Researcher: The target is aspartate 1-decarboxylase: MLRTMCKSKIRGAVITATMLHYEGSIGIDRKIMAAADMLPWERVQVVNLSNGARLETYVIEEKAGSGIISLKGPAARLGQVGDEVIIISYVAVCEEEAHKLQPKVVRLKAKNKLE

The starting minibinder is: DFPFDKNGYSDEFIDENWETYLEQQGGRVNPSFTREDFARLQREAQKTGDYRRLRDKLKAAVIQ

Computed backbone of the complex, before any changes:
């Protein structure tokens, strides 16, 4: 039996840009992606603390060290600059692995810098 | 280097964000709040990290 488990989570993230007519979904600073074990095109859930919205999308890289976290395309309808969000990736693992899994939690401080 | 130039966020990046803001509001933004006001605020937010202040200013500019 497979269980879908939280693999990694980014906390304290602030939306810095919205680009309705850009291709993509959620842009994330490449340093933050690496710390959170997220790959380009990986499916993530974004939950918005500021408005309660929840969306599923994929990740696109932003310039490393920029602190940019951006909602692109239709995702830009579900949040605004300044909103606080949690970004969660999931993994499907067998029962035995699920009991051993330690989710990676990345916390961001001011300017979306890694804590 | 996109999205940055010597002034922080490039004008191209600012323009895309400004256009998105206007579309999010259906064009119902106070005419006294200009693209230049938006650019100044977004660049300030990038430097300070205070995106909540930016969000509050953007909300205040909306025509109800």
């Amino acid at each position: 039996m497979l269980r879908t488990m939280c693999k990694s989570k980014i906390r304290g993230a602030v939306i810095t840009a919205t680009m309705l007519h850009y291709e993509g979904s959620i842009g994330i600073d490449r340093k933050i992606m690496a710390a959170a074990d997220m790959l380009p095109w990986e499916r993530v859930q974004v939950v918005n603390l500021s408005n309660g919205a929840r969306l599923e999308t994929y990740v696109i890289e932003e310039k490393a060290g920029s602190g940019i976290i951006s909602l692109k395309g239709p995702a830009a309808r579900l949040g605004q600059v300044g909103d606080e969000v949690i970004i969660i990736s999931y993994v499907a693992v067998c029962e035995e692995e699920a009991h051993k899994l330690q989710p990676k939690v990345v916390r961001l401080k001011a300017k979306n810098k890694l804590e | 280097d996109f999205p940055f130039d010597k002034n922080g966020y490039s004008d191209e990046f600012i323009d895309e964000n400004w256009e998105t803001y206007l579309e999010q509001q259906g064009g119902r933004v106070n005419p006294s709040f200009t693209r230049e006001d938006f650019a100044r605020l977004q660049r300030e937010a990038q430097k300070t990290g205070d995106y909540r202040r930016l969000r509050d200013k953007l909300k205040a500019a909306v025509i109800q």

Modeller: All structures and binding effects here are computed predictions, so experiments might show something different.

Researcher: The first step is Y51W. Binder Tyr51, in helix 3, rests against target Val14, Thr16 and Val81. What is the net effect on binding?

Modeller: A predicted gain, so this becomes the reference, the design that further swaps build on. Trp51 meets the same residues, and its larger ring probably covers this mostly nonpolar patch more fully.

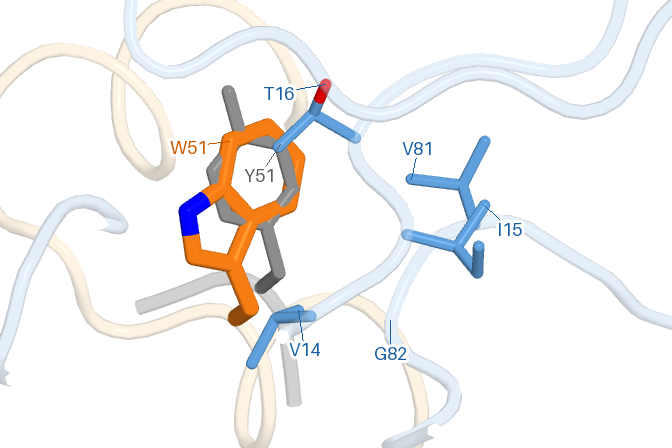
Y51W beside target Val14, Thr16 and Val81, with the old side chain gray, the new one orange and target residues blue. The close-ups each come from a single predicted structure, whose polar contacts are dashed; a bond that most other predictions lack is treated as absent in the text.

Researcher: Binder Glu16, in helix 1, lies against target Met19 and Tyr22. Does E16M favour binding or disfavour it?

Modeller: The prediction disfavours it. Met16 keeps both neighbours, while binder Glu23 loses a backbone hydrogen bond to target Arg77. The local contacts don't explain the decline.

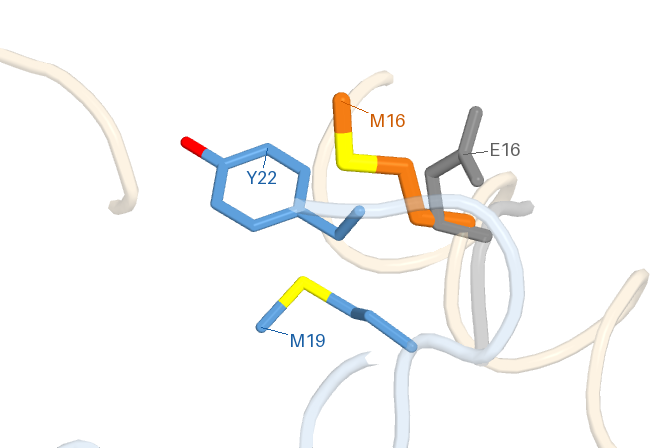
E16M beside target Met19 and Tyr22.

Researcher: Next is D1L+Q46M+T48I+R55K. Binder Asp1 and Arg55 form salt bridges with target Lys63 and Asp83, respectively, while binder Gln46 and Thr48 graze target Lys111. Does this hurt binding?

Modeller: Yes, predicted binding suffers badly, and no reliable bound arrangement emerges. Leucine cannot keep Asp1's salt bridge, which may contribute, but no single swap can be blamed.

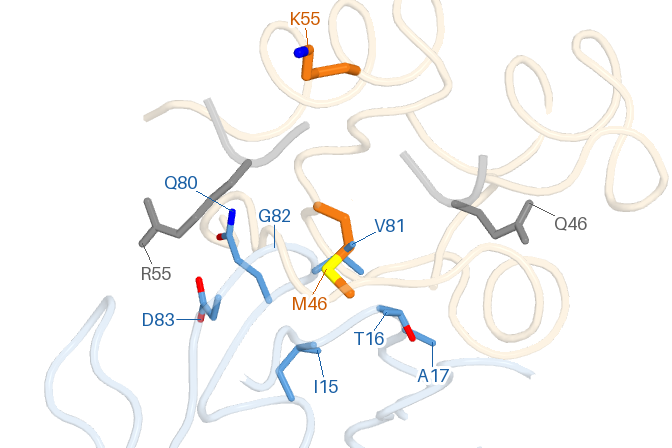
R55K and Q46M laid onto the earlier pose, with target Thr16, Gly82 and Asp83.

Researcher: In F4L+E23I+R55L+K59R, the binder's Phe4 starts against target Lys63, Ser66 and Ile68, and its Glu23 against target Leu20, His21 and Arg77. Its Arg55 pairs with target Asp83, and its Lys59 brushes target Gln80. Is complex formation favoured?

Modeller: Strongly disfavoured in the model. Ile23 retains only target Leu20, and Leu55 meets target Gln80 with no salt bridge. Losing polar partners is a plausible cost, though the swaps aren't separated.

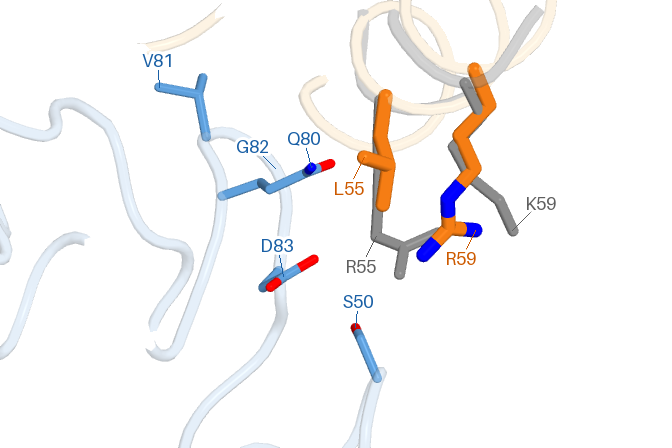
R55L and K59R near target Gln80, Gly82 and Asp83.

Researcher: Binder Thr20, in helix 1, sits against target Thr18 and Leu20 and hydrogen-bonds to their backbone. Is T20S an upgrade over the reference?

Modeller: No, a predicted downgrade. Ser20 still hydrogen-bonds to both residues, but its packing shifts to target Met19. Threonine's methyl group may help seat the helix along this loop.

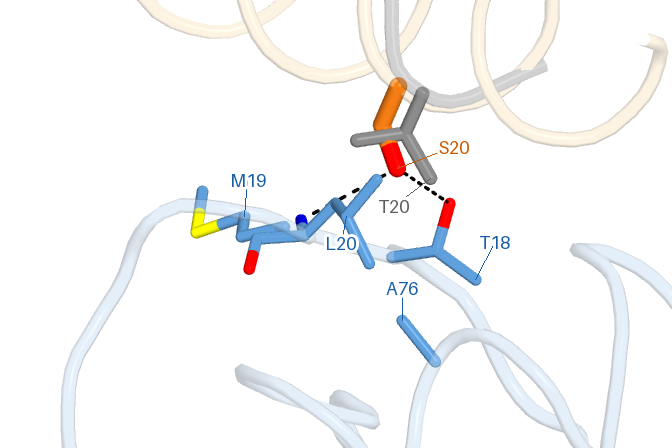
T20S beside target Thr18, Met19 and Leu20.

Researcher: T20Q+W51M changes that same threonine and the binder's ring on target Val14, Thr16 and Val81. What is the net effect?

Modeller: A large loss in predicted binding, with no dependable placement. Glutamine may be too long so near the target backbone, and methionine lacks a broad aromatic face. Either could be responsible.

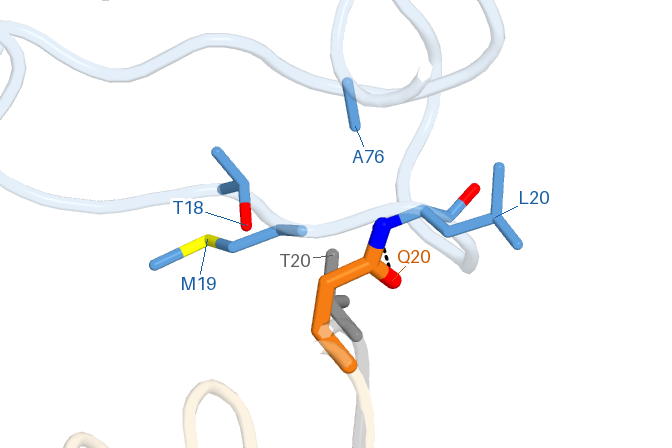
T20Q near target Thr18, Leu20 and Ala76.

Researcher: F4N+T20Y replaces binder Phe4, against target Lys63, Ser66 and Ile68, along with the loop-binding Thr20. Does that favour binding?

Modeller: It heavily disfavours computed binding, leaving the binder's position uncertain. Tyrosine could crowd the target loop, while asparagine offers little of phenylalanine's nonpolar surface.

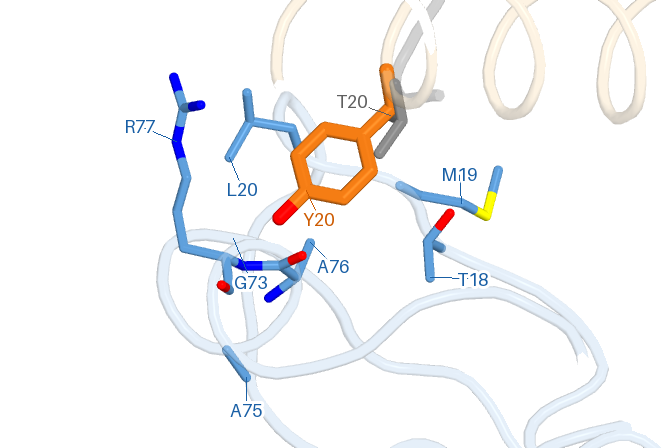
T20Y laid onto the earlier pose, with target Thr18, Leu20 and Ala76.

Researcher: Binder Asp1 pairs with target Lys63, and binder Asn17, in helix 1, touches target Ala17 and hydrogen-bonds to the target's Thr18 backbone. Does D1E+N17L hurt binding?

Modeller: Yes, severely, by prediction. Glu1 finds no steady partner. Leu17 still touches target Ala17, but its side chain cannot hydrogen-bond. Both lost polar links may matter.

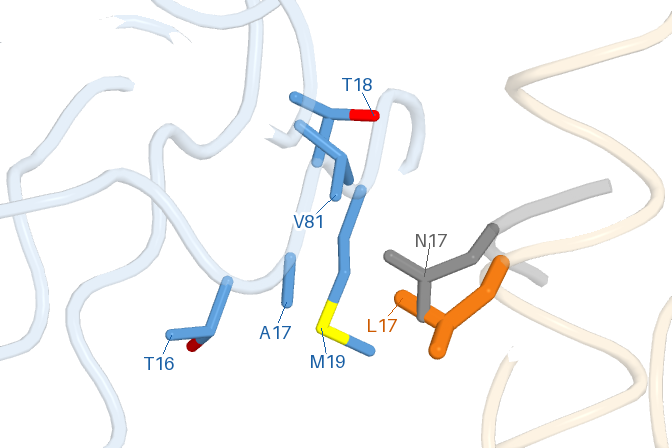
N17L beside target Ala17 and Thr18.

Researcher: Binder Gln42, in helix 2, hydrogen-bonds to the backbone of target Thr16, a residue that binder Trp51 also covers. Is complex formation favoured by Q42H+W51S?

Modeller: It is sharply disfavoured, with no convincing complex predicted. Serine probably leaves the target's valine patch uncovered, although histidine's share is unknown.

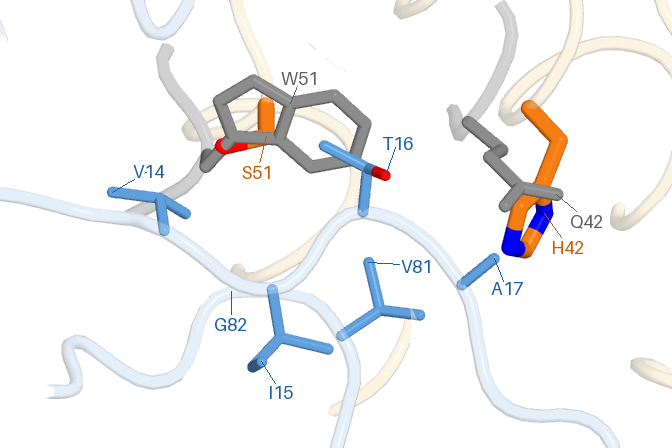
W51S and Q42H near target Val14, Thr16 and Val81.

Researcher: T20S+W51F+R55Q+K59R alters the binder's contacts with the target's Thr18 loop, valine patch, Asp83 and, marginally, Gln80. Is it an upgrade?

Modeller: No, a sideways move in predicted binding, so the reference stays. Phe51 keeps the patch, Gln55 hydrogen-bonds to target Asp83 and the target's Val81 backbone, and Arg59 hydrogen-bonds to target Gln80. These may offset the serine, which was unfavourable alone.

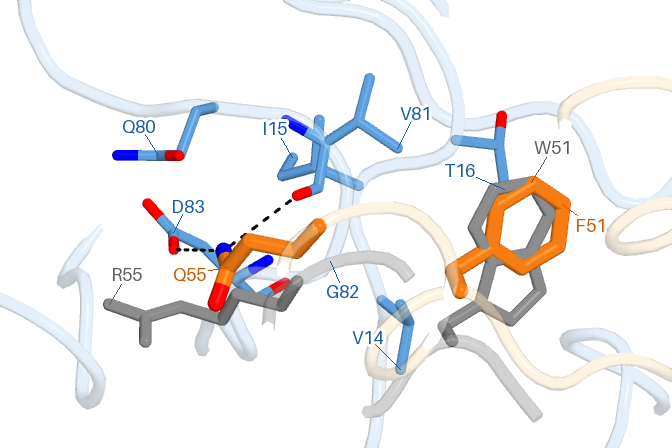
W51F and R55Q near target Val14, Val81 and Asp83.

Researcher: Binder Leu54, in helix 3, leans on target Val81. What is the net effect of L54K?

Modeller: A large predicted loss, and the binder has no trustworthy docking position. The likely cost is putting a charge beside a nonpolar valine, where it would have less access to water.

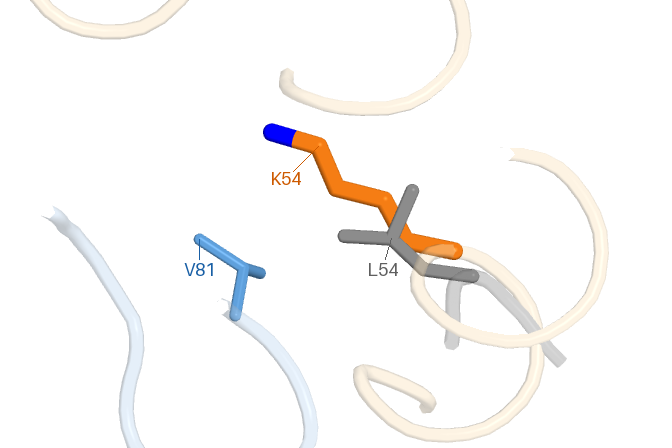
L54K beside target Val81.

Researcher: E16Y returns to the binder glutamate lying on target Met19 and Tyr22. Does it favour binding?

Modeller: It strongly disfavours modelled binding, and no clear pose results. Since methionine also fared worse, this position may prefer an acidic side chain to a greasy or bulky one.

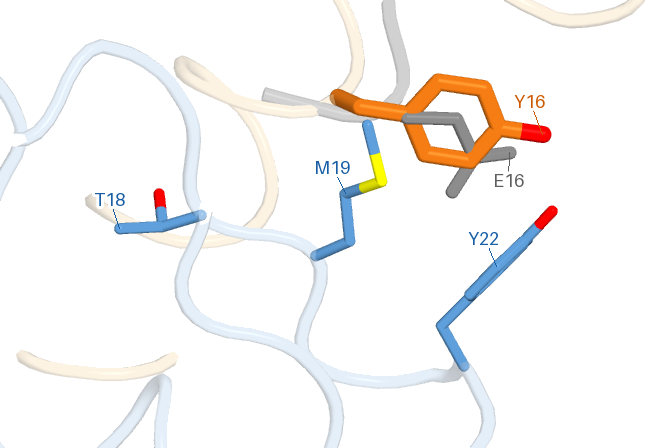
E16Y beside target Met19 and Tyr22.

Researcher: N17K+W51I replaces the binder asparagine bonded to the target's Thr18 backbone and the binder tryptophan on target Val14, Thr16 and Val81. Does it hurt binding?

Modeller: Yes, predicted binding drops steeply, and the model cannot place the binder reliably. Lysine may be too long for that hydrogen bond, and isoleucine probably covers less of the patch than a ring. Their effects can't be told apart.

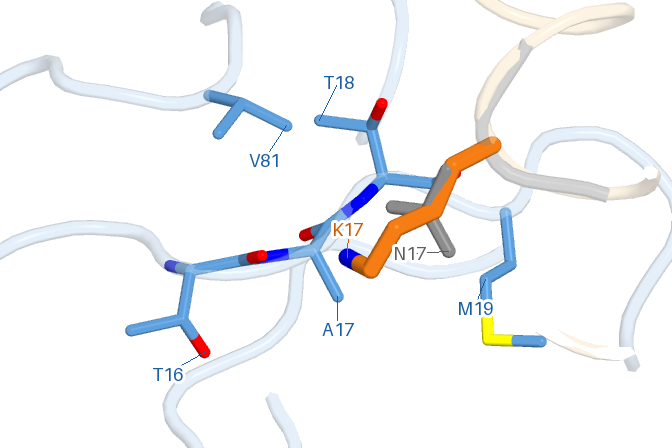
N17K laid onto the earlier pose, with target Ala17 and Thr18.

Researcher: Binder Phe13, in helix 1, covers target Ala17 and Met19. Is complex formation favoured or disfavoured by F13Y?

Modeller: Neither; predicted formation is essentially unaffected, and the reference keeps phenylalanine. Tyr13 covers the same pair, suggesting that the ring does the work and the hydroxyl adds little.

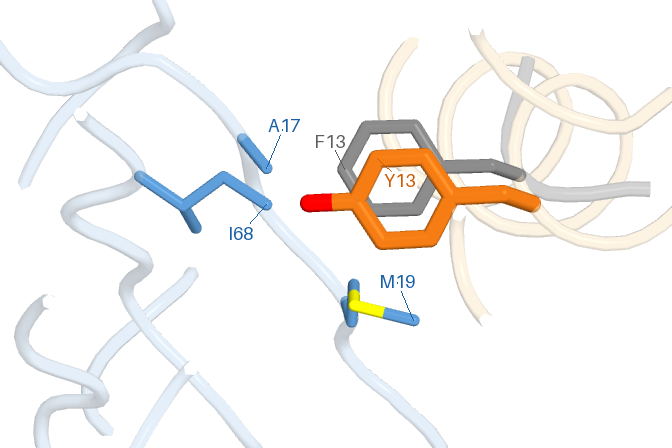
F13Y near target Ala17, Met19 and Ile68.

Researcher: Now Q24A+Q46D+R55V+L58Q. Binder Gln24 hydrogen-bonds to the backbone of target Ala76 and Gly79, and binder Arg55 pairs with target Asp83. Binder Gln46 and Leu58 just reach target Lys111 and Val81, respectively. Is this an upgrade?

Modeller: No, a major predicted downgrade, with no settled binding geometry. Alanine and valine cannot supply those hydrogen bonds or the salt bridge, which may explain it, but the individual costs are unresolved.

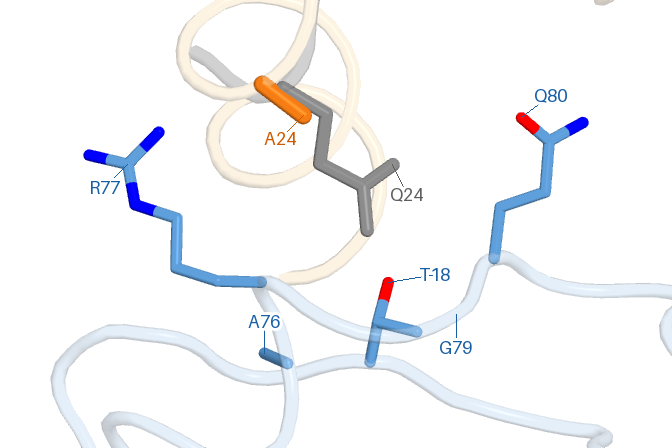
Q24A laid onto the earlier pose, with target Ala76 and Gly79.

Researcher: Binder Gln42 bonds to the target's Thr16 backbone, and binder Leu54 touches target Val81. What is the net effect of Q42M+L54A?

Modeller: A gain in computed binding, and both swaps enter the reference. Met42 now lies against target Val81, while Ala54 has no lasting target contact. Alanine may make room for methionine while keeping the area nonpolar, as lysine would not, though neither swap is seen alone.

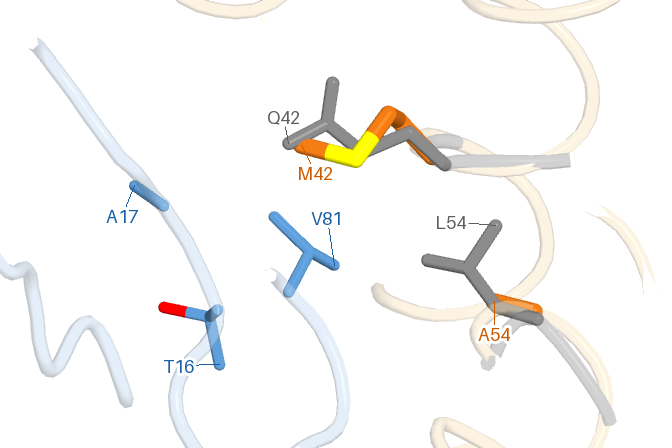
Q42M and L54A near target Thr16 and Val81.

Researcher: Next is D1L+F4I+N17Y+L58F. Binder Asp1 now only skims target Lys63, and binder Phe4 meets target Lys63 and Ser66. Binder Asn17 bonds to the target's Thr18 backbone, and binder Leu58 rests on target Val81. Does this favour binding?

Modeller: It markedly disfavours predicted binding, with no credible placement. As with N17L and N17K, losing asparagine's hydrogen bond is a suspect, but other swaps accompany it each time.

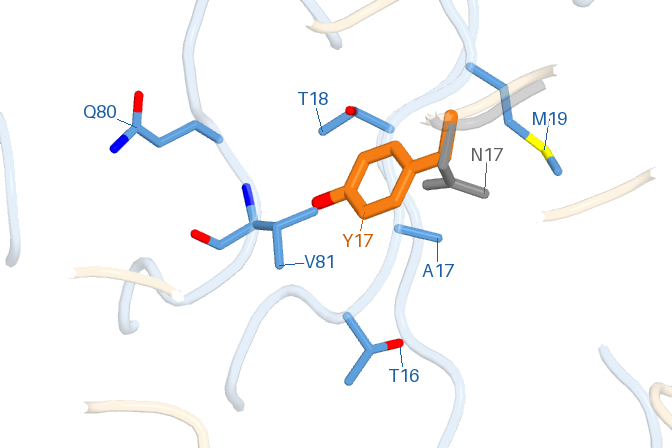
N17Y laid onto the earlier pose, with target Ala17 and Thr18.

Researcher: D1N+F4L+E16D+Q46Y also changes the binder residues near target Lys63, plus binder Glu16, on target Met19 and Tyr22, and binder Gln46, grazing target Lys111. Does it hurt binding?

Modeller: No, it is predicted to help, and becomes the reference. Asp16 hydrogen-bonds to target Tyr22, and Tyr46 lies against target Ser66, bonding to its backbone. Leu4 meets target Ile68, Asn1 has no steady partner, and binder Tyr9 gains hydrogen bonds to target Thr16. The added polar links probably help, but credit belongs to the set.

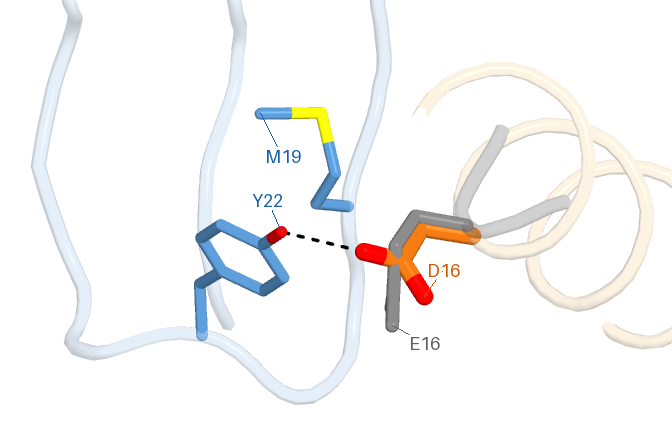
E16D beside target Met19 and Tyr22.

Researcher: Binder Arg55 still touches target Gly82 and pairs with target Asp83. Is R55Q an upgrade?

Modeller: No, a predicted downgrade, so arginine stays. Gln55 hydrogen-bonds to target Asp83 and the target's Val81 backbone, but these apparently don't replace the charge pair. Its companion swaps may have masked that cost earlier.

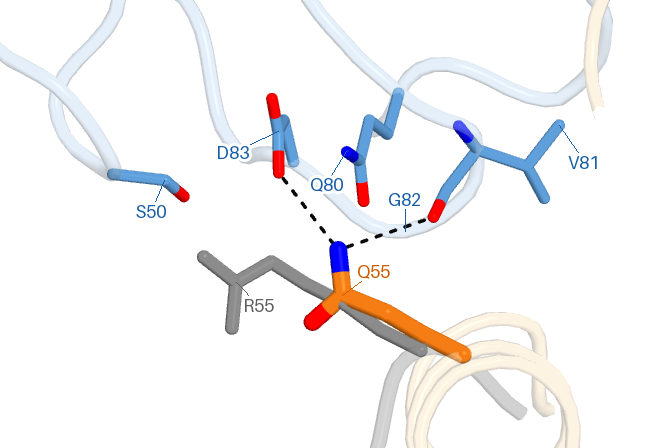
R55Q near target Val81, Gly82 and Asp83.

Researcher: Which design is best overall?

Modeller: The one carrying Y51W, Q42M+L54A and D1N+F4L+E16D+Q46Y. It has a confidently modelled interface and is predicted to bind far better than the start: NFPLDKNGYSDEFIDDNWETYLEQQGGRVNPSFTREDFARLMREAYKTGDWRRARDKLKAAVIQ

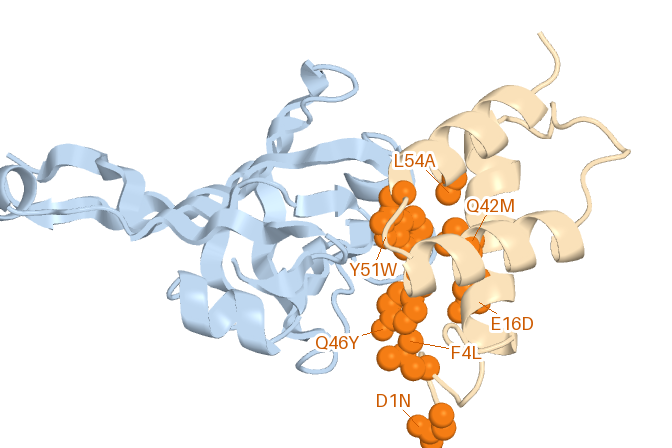
The final complex, with the target pale blue, the binder pale orange and side chains that differ from the start as orange spheres.

Researcher: What does this target want from a binder?

Modeller: The predictions favour polar side chains on helix 1 that reach exposed target backbone: binder Asn17 and Thr20 for target Thr18 and Leu20, and binder Gln24 for target Ala76 and Gly79. Alongside them go a ring at binder position 13, an acid at 16 facing target Tyr22, and binder Glu23 facing target His21.

Around target Val81 they favour nonpolar cover, with an aromatic at binder position 51 and binder Met42 paired with Ala54. Binder Arg55 supplies the charge for target Asp83, and binder Tyr9 and Tyr46 add hydrogen bonds to target backbone.

They argue against lysine at binder position 54, methionine or tyrosine at 16, and serine at 20 or glutamine at 55 on their own. Combinations that enlarge Thr20, replace Asn17 or remove the ring at 51 also fare poorly, though those causes are less certain.